The target is a PPM-type phosphatase domain-containing protein from Paenibacillus.

Target sequence: MGQDYITYKITDDSILFCVCDGVSQSFYGNLAAKYLGDSLLKFMSESDCFNSADSEVVKYKLSSGLQQMTAPATNMINHYELPSHIGGLFREVLEEKRLKGSETTFVCGKISYTADSNKGQITVAWLGDTAIRLFDHGTEIPGLVSGFSQWNRWSTCHGVMGEGPSILSMDLAKGSGGPNCIQIFTDGLMGYRNWKRYPENAELRQMIETSYNHVASDDVSFLEIRWN

Starting nanobody: ELQLVESGGGLVQAGGSLTVSCAASGFTFSNYIMGWSRQAPGKERELVAAITRGGIAVYADTVKGRFTISRDNAKNTLYLQMNSLKPEDTAMYYCAAVDPPVEGLRVELFDYWGQGTQVTVSG

Computed backbone of the complex, before any changes:
Amino acid sequence: MGQDYITYKITDDSILFCVCDGVSQSFYGNLAAKYLGDSLLKFMSESDCFNSADSEVVKYKLSSGLQQMTAPATNMINHYELPSHIGGLFREVLEEKRLKGSETTFVCGKISYTADSNKGQITVAWLGDTAIRLFDHGTEIPGLVSGFSQWNRWSTCHGVMGEGPSILSMDLAKGSGGPNCIQIFTDGLMGYRNWKRYPENAELRQMIETSYNHVASDDVSFLEIRWN
Amino acid sequence: ELQLVESGGGLVQAGGSLTVSCAASGFTFSNYIMGWSRQAPGKERELVAAITRGGIAVYADTVKGRFTISRDNAKNTLYLQMNSLKPEDTAMYYCAAVDPPVEGLRVELFDYWGQGTQVTVSG
């Protein structure tokens, strides 16, 4: 059962997107993933938070929004009716997990770009270890690797956990000198958070290619957005 | 009257490339989100790519990395460049248009459609 949730909205000159990866050890992680994905998309639609080039402003407003999303999510989980065919010990285990809540990671963002002026902005926020790759015309821009802490996630009961969301916000420049592609995918490099040592660059490339080549498999979700 | 006319389809060998085009008339092309869909024999129609007025493109999971959608607002023309074609890409390809905003890549969200152009990938 996949616990990933991908949602996006296309407007006049922008795209809003969200990728959530439900935590399998939590209470029905897919519930948190869907709720948070939809809530983040609405938040980005209804506020100018992601229009800001100031990552500290984005982080502050997003953290406040995430906190406001928590109480309704707690209520949703408390009233979630387990399927009637679930009983016995398995039902008891699930009811114990309910008390701890549903959990998810997220990547969300906004890309605005008008070809007429060749002006735009990208803002990306993330919490967790979902892979994010940003490219400048085929050359990957380093430094967008998700944090490795297993504590970085959002909980229907506790809200933001771990170190809080990370933000990248930047203006998109005219010409070939700026980023033009973002790729977001789940489960591809998720195992690297448990590595005893960082792999060599060749090993890392092979692992990425292996996970990418599994895009047709049920275990990998992939979102690609390009702009010029 | 709004019209969308596709062209450029044909027979191509597996691994090859092909570009299909859509000529638009009867509306302000630059105000619309444009998209390409396809329908393979015996399959439901699926939307493969969409592009905003300003050129932000998003792609369905099944075609990522191989297809490029683009638009020329001055010529009222939409393009789909298809590379590394596979027999599974064989389908009727349709041009589509909708007033923004839209959520996701779903065929039922698009209001206007062309008649389609056939792409056949052999080998």
């Amino acid at each position: 059962m996949g616990q990933d949730y991908i949602t996006y909205k296309i407007t006049d000159d922008s795209i809003l997107f969200c990728v959530c990866d439900g935590v399998s050890q939590s209470f029905y992680g897919n519930l948190a993933a869907k709720y948070l994905g939809d809530s983040l998309l609405k938040f980005m639609s209804e506020s100018d938070c992601f229009n800001s080039a100031d990552s500290e402003v984005v982080k502050y407003k997003l953290s406040s929004g995430l906190q406001q999303m928590t109480a309704p999510a707690t209520n949703m989980i408390n009233h979630y009716e387990l399927p009637s065919h679930i009983g016995g010990l398995f039902r008891e285990v699930l009811e114990e997990k309910r008390l701890k809540g549903s959990e998810t990671t997220f990547v969300c963002g906004k890309i605005s770009y008008t070809a007429d002026s060749n002006k735009g902005q990208i803002t990306v926020a993330w919490l967790g270890d979902t892979a994010i790759r940003l490219f400048d015309h085929g050359t990957e821009i380093p430094g967008l690797v998700s944090g490795f802490s297993q504590w970085n996630r959002w909980s229907t009961c506790h809200g933001v956990m771990g170190e809080g969301p990370s933000i990248l916000s930047m203006d998109l420049a005219k010409g070939s000198g700026g980023p033009n592609c973002i790729q977001i995918f789940t489960d591809g490099l998720m195992g690297y958070r448990n590595w005893k040592r960082y792999p060599e660059n060749a090993e890392l490339r092979q692992m990425i290619e292996t996970s990418y080549n599994h895009v047709a498999s049920d275990d990998v979700s992939f979102l690609e957005i390009r702009w010029n | 009257e709004l019209q969308l006319v596709e062209s450029g389809g044909g027979l191509v060998q597996a691994g090859g490339s092909l570009t299909v085009s859509c000529a638009a008339s009867g509306f302000t092309f630059s105000n619309y989100i444009m998209g390409w869909s396809r329908q393979a024999p015996g399959k439901e129609r699926e939307l493969v790519a969409a592009i905003t007025r300003g050129g932000i493109a998003v792609y369905a999971d099944t075609v990522k990395g191989r297809f490029t959608i683009s638009r020329d607002n001055a010529k009222n023309t939409l393009y789909l460049q298809m590379n590394s074609l596979k027999p599974e890409d064989t389908a009727m390809y349709y041009c589509a248009a909708v007033d923004p905003p839209v959520e996701g890549l779903r065929v039922e969200l698009f209001d206007y459609w062309g008649q389609g152009t056939q792409v056949t990938v052999s080998g």

The site consists mainly of target strands, around Y8–I15, I111–T114 and F222–W227, with an acidic loop at D12 and D13. Both chains are numbered sequentially, without an antibody scheme. All structures and binding effects here are computed, not measured.

## Round 1: G55A

This swap adds a methyl group to G55 in the binder's CDR2, which grazes target R226, W227 and N228. Introducing G55A increases predicted affinity, and the variant becomes the running best. A55 adds only a faint contact with target A115, so the benefit may come from a less flexible loop.

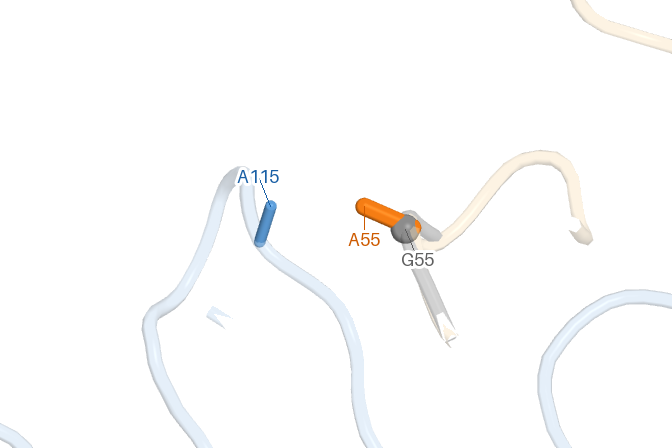
G55A near target A115, with the old residue gray, the new one orange and the target blue. These views use one predicted model apiece and draw its polar contacts as dashes; the text goes by what most predictions agree on, which may be fewer bonds.

## Round 2: I56L

CDR2 residue I56 nestles against target S14, I15, I111, S112 and Y113. I56L, compared with the running best, is predicted to preserve affinity and is not adopted. Leucine trades S112 for W227, suggesting that this largely hydrophobic pocket accepts either isomer.

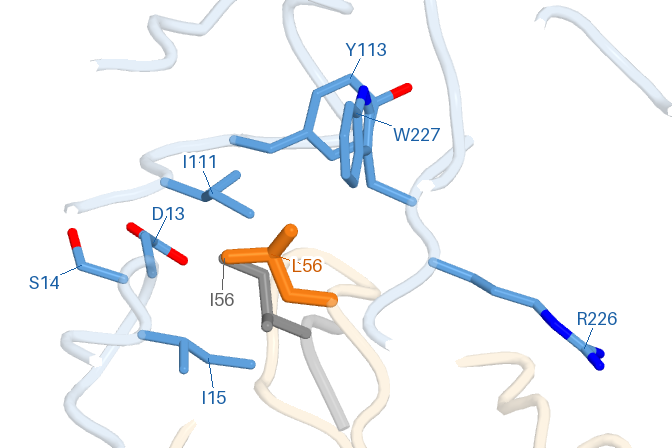
I56L among target S14, I15, I111, Y113 and W227.

## Round 3: V58I

V58, also in CDR2, rests on target Y8, I15 and I225. Variant V58I is computed to be affinity-lowering, so valine stays. Isoleucine also reaches target L223, and binder E103 gains a salt bridge with target K9. These added contacts do not explain the loss.

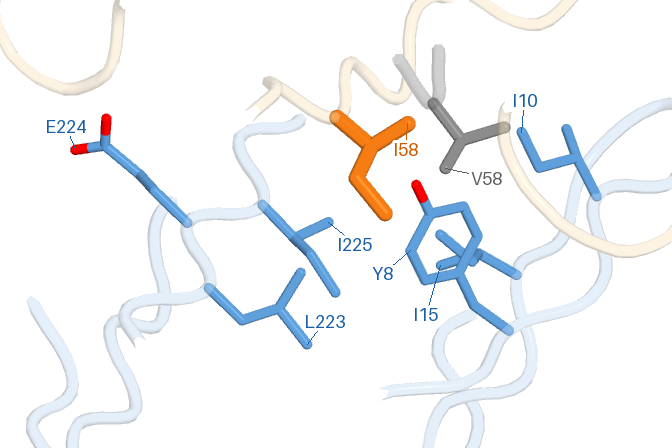
V58I beside target Y8, I15, L223 and I225.

## Round 4: G54W

In the running best, G54 of CDR2 forms a backbone-to-backbone hydrogen bond with target A115. Introducing G54W sharply decreases predicted affinity, and the swap is dropped. The variant cannot be placed reliably on the target, perhaps because the loop has no room for an indole ring.

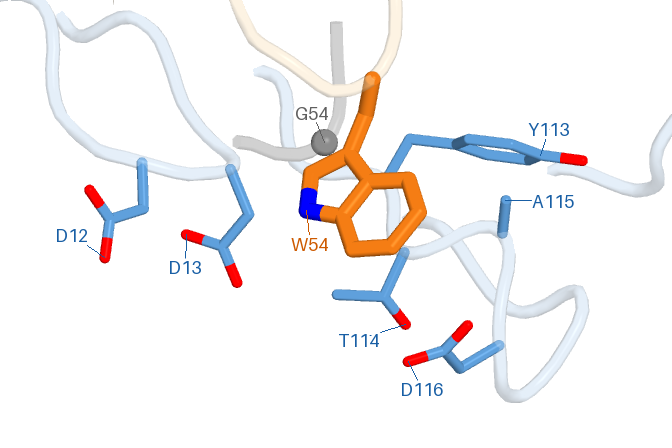
G54W near target D12, D13, Y113 and A115.

## Round 5: G54R

The same glycine, bonded to target A115, now becomes a flexible, positively charged arginine. G54R is predicted to reduce affinity greatly, and glycine is retained. Despite the nearby target aspartates, no dependable pose emerges. Both replacements suggest that this position needs glycine's small size or backbone freedom.

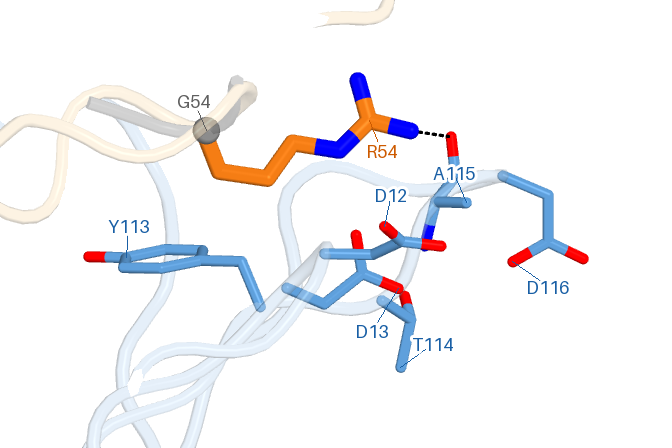
G54R near target D12, D13, A115 and D116.

## Round 6: A50D, V102T, L105F

A50 in CDR2 brushes target I10. In CDR3, V102 pairs with the I10 backbone, and L105 leans on target Y8 and I10. The triple variant is modelled as strongly affinity-lowering and is discarded. Its placement is uncertain. Burying an aspartate near hydrophobic I10 could be costly, but no single swap can be blamed.

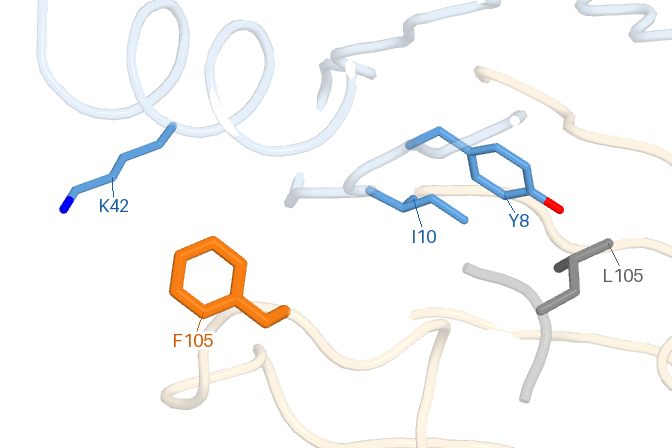
L105F near target Y8, I10 and K42, with the variant laid onto the earlier design's pose.

## Round 7: I56L, V58I, L105A

The earlier swaps at I56, in the pocket by target I111, and V58, against target Y8, I15 and I225, return together. L105A also trims the side chain lying on target Y8 and I10. Introducing all three increases predicted affinity, giving a new running best.

L56 exchanges target S112 and Y113 for I225 and W227, I58 adds I10 and L223, and A105 only skims I10. The binder's F67 backbone gains a hydrogen bond to target R226, while P101 leaves target T11. Neither CDR2 swap helps alone, so the gain may stem from L105A or from the combination.

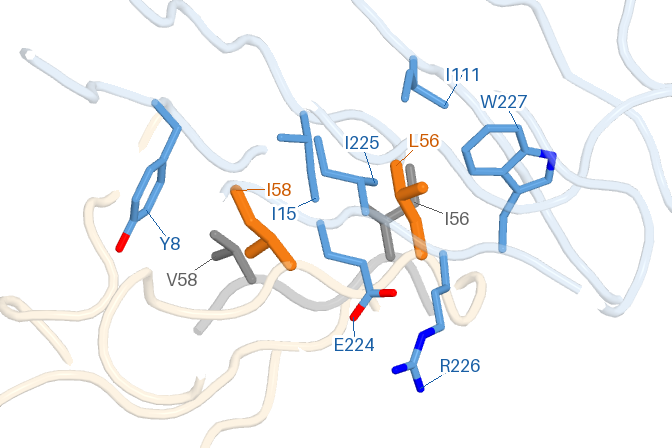
I56L and V58I among target Y8, I15, I111, I225 and W227.

## Round 8: F110Y

This swap adds a hydroxyl to CDR3 residue F110, which has no lasting contact with the target. F110Y, compared with the running best, is predicted to enhance affinity and is carried forward. Y110 makes no stable contact either, but binder T52, P100 and P101 now meet target D13, D12 and T11, respectively. The effect is probably indirect, through loop positioning.

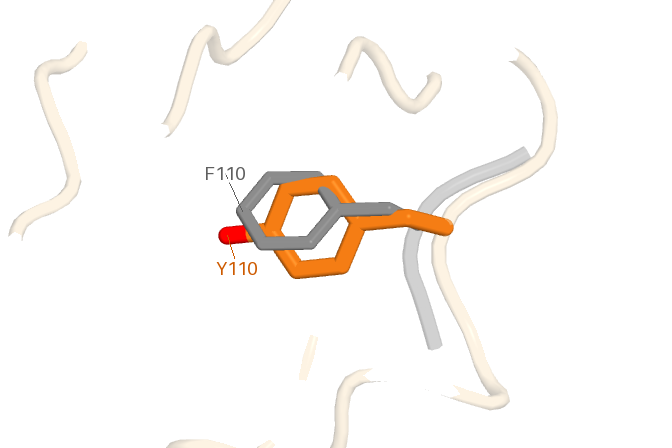
F110Y, with no target residue close enough to be drawn.

## Round 9: L56V, I58V, A105L

Binder L56 and I58 cover the hydrophobic surface around target I15 and I225, and the A105 backbone now hydrogen-bonds to target Y8. The variant shortening the first two and enlarging the third is computed to be strongly affinity-lowering and is set aside.

V56 loses target S14 and I225 while gaining Y113, V58 loses L223, and L105 touches Y8 without the hydrogen bond. Looser hydrophobic packing may contribute, though this round cannot separate the swaps.

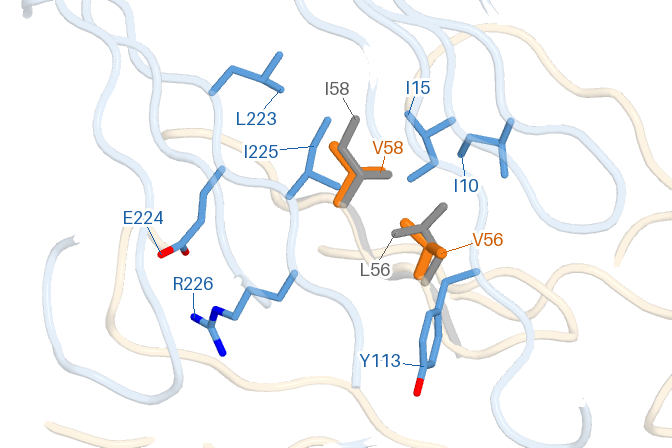
L56V and I58V near target I15, Y113, L223 and I225.

## Round 10: Y59H

Y59 in CDR2 pairs with the backbone of target E224 and lies against E224 and R226. Introducing Y59H decreases predicted affinity, so tyrosine remains. Histidine keeps the backbone bond and the R226 contact but loses the packing against E224. Among other shifts, binder G54 loses its bond to target A115. The smaller ring may brace CDR2 less well.

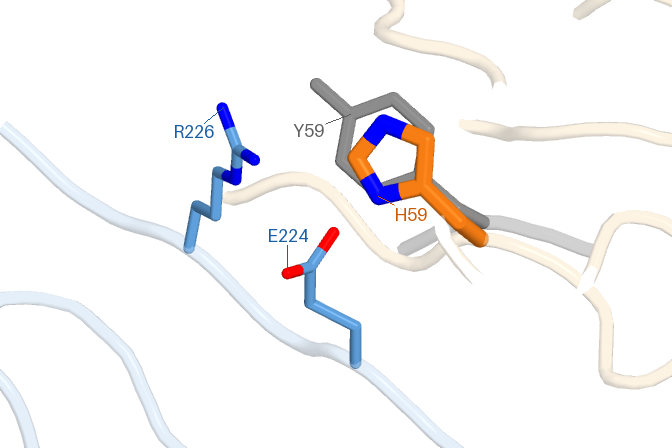
Y59H beside target E224 and R226.

## Round 11: I58F, Y59M, V102P

Binder I58 sits among target Y8, I10, I15, L223 and I225, Y59 lies on E224 and R226, and V102 bonds to the I10 backbone. Together, these swaps are predicted to reduce affinity greatly, and none is kept.

F58 retains the same neighbours, M59 loses R226, and P102 has no persistent target contact. Proline lacks the amide hydrogen used in strand pairing, a plausible cause that is not tested separately.

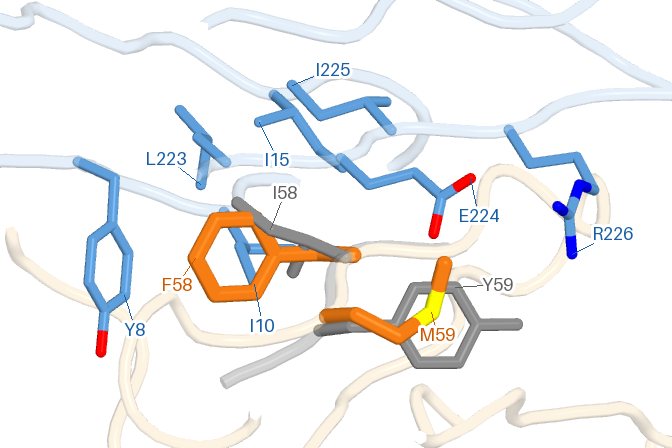
I58F and Y59M near target Y8, I15, E224 and R226.

## Round 12: A105L

Here the only swap restores leucine at binder A105, whose backbone bonds to target Y8. Variant A105L is modelled as affinity-lowering, and alanine stays. Leucine presses against Y8 but gives up the hydrogen bond, and binder T52 loses target D13. This isolates a benefit of alanine, which may let the CDR3 backbone approach more closely. The larger loss in round 9 suggests that the valine pair carries its own cost.

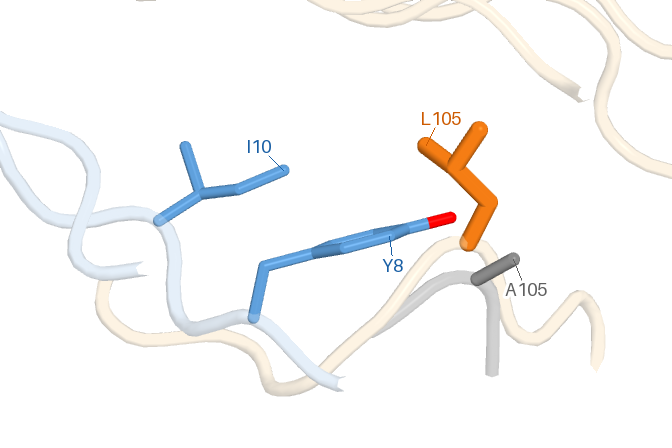
A105L beside target Y8 and I10.

## Round 13: A57L

A57 in CDR2 shares a main-chain hydrogen bond with target R226. Introducing A57L decreases predicted affinity steeply, leaving the running best unchanged. Leucine keeps the bond and adds packing against R226, but binder T52 and R53 lose their packing against target D13, and L56 loses target I225. The extra bulk appears to displace its neighbours.

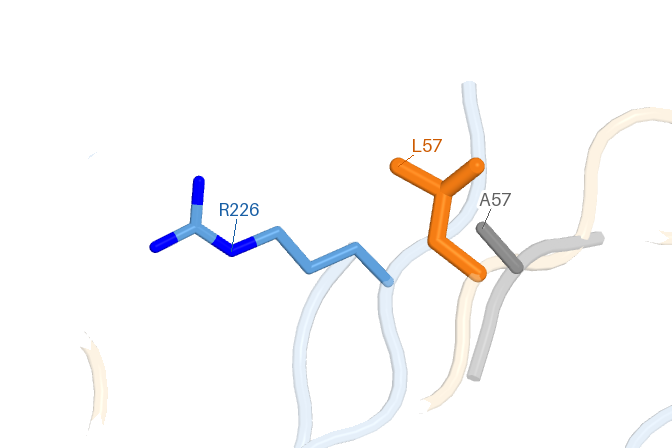
A57L beside target R226.

## Round 14: V102F

V102 in CDR3 holds target I10 through both packing and a backbone hydrogen bond. V102F, compared with the running best, is predicted to reduce affinity and is not retained. Phenylalanine still touches I10, but the bond disappears, as do binder P100's contacts with target T11 and D12. The ring probably pushes CDR3 out of alignment, outweighing a new salt bridge from binder E103 to target K9.

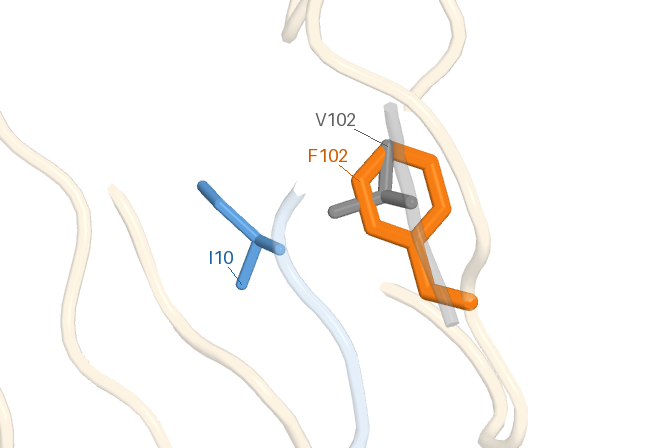
V102F beside target I10, with the old binder laid onto the new pose.

## Round 15: R53Y

R53 in CDR2 lies along target D12 and D13, forming a salt bridge with D13. Variant R53Y is computed to be strongly affinity-lowering, so arginine is kept. Tyrosine makes only glancing contact with D12, and binder D61 loses its bond to the target F222 backbone. A neutral ring likely cannot replace a positive charge against this acidic loop.

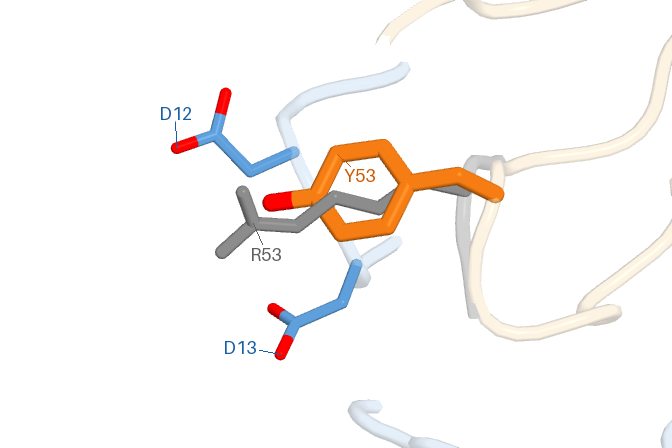
R53Y beside target D12 and D13.

## Round 16: A55L, L56K, Y59H

In CDR2, A55 lightly contacts target A115 and R226–N228, L56 fills the pocket by I15 and I111, and Y59 rests on E224 and R226. Introducing these swaps greatly decreases predicted affinity, and the running best stands. No reliable pose is found. A lysine in a hydrophobic pocket is a plausible cause, but Y59H is already unfavorable alone and A55L may add crowding.

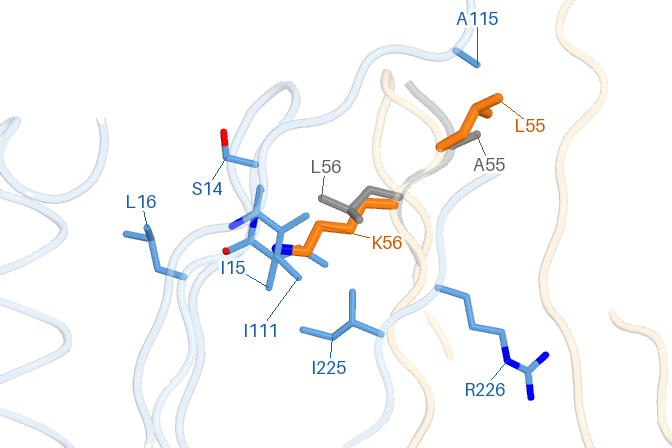
L56K and A55L near target I15, I111, A115 and I225, with the variant laid onto the earlier design's pose.

## What the target wants from a binder

The overall best is the round 8 design, carrying G55A, I56L, V58I, L105A and F110Y. It is predicted to bind far better than the starting nanobody, and its interface is modelled with confidence.

Final sequence: ELQLVESGGGLVQAGGSLTVSCAASGFTFSNYIMGWSRQAPGKERELVAAITRGALAIYADTVKGRFTISRDNAKNTLYLQMNSLKPEDTAMYYCAAVDPPVEGARVELYDYWGQGTQVTVSG

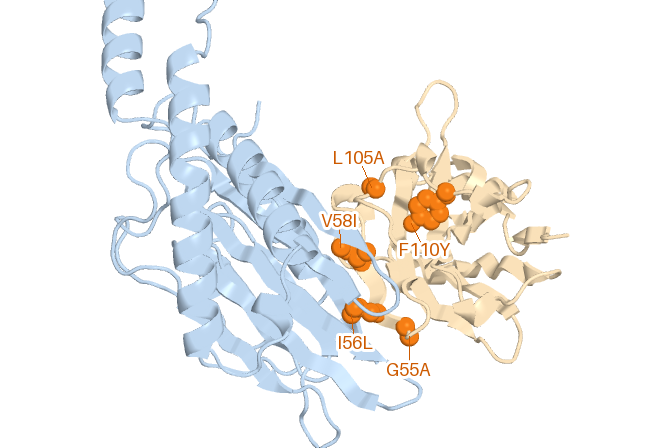
The final complex, with the target pale blue, the binder pale orange and side chains that differ from the start as orange spheres.

The predictions favor a binder that pairs its backbone with two target strands. A57 and Y59 bond to target R226 and E224, while V102 and G104 bond to target I10 and Y8. Between them, medium-sized aliphatic side chains at binder positions 56 and 58 cover the surface around target I15 and I225, although isoleucine at 58 is favored only as part of a combination.

Around this core, the predictions favor a binder with arginine at 53 facing the acidic loop, glycine at 54, alanine at 55, 57 and 105, tyrosine at 59 and a compact valine at 102. Tyrosine at 110 seems to help indirectly. They argue against bulk at 54, 57, 102 or 105, against losing the charge at 53 and, less certainly, against adding charge at 50 or 56. Extra side-chain contact tends not to pay when it disturbs the backbone bonds or the fit against target D13.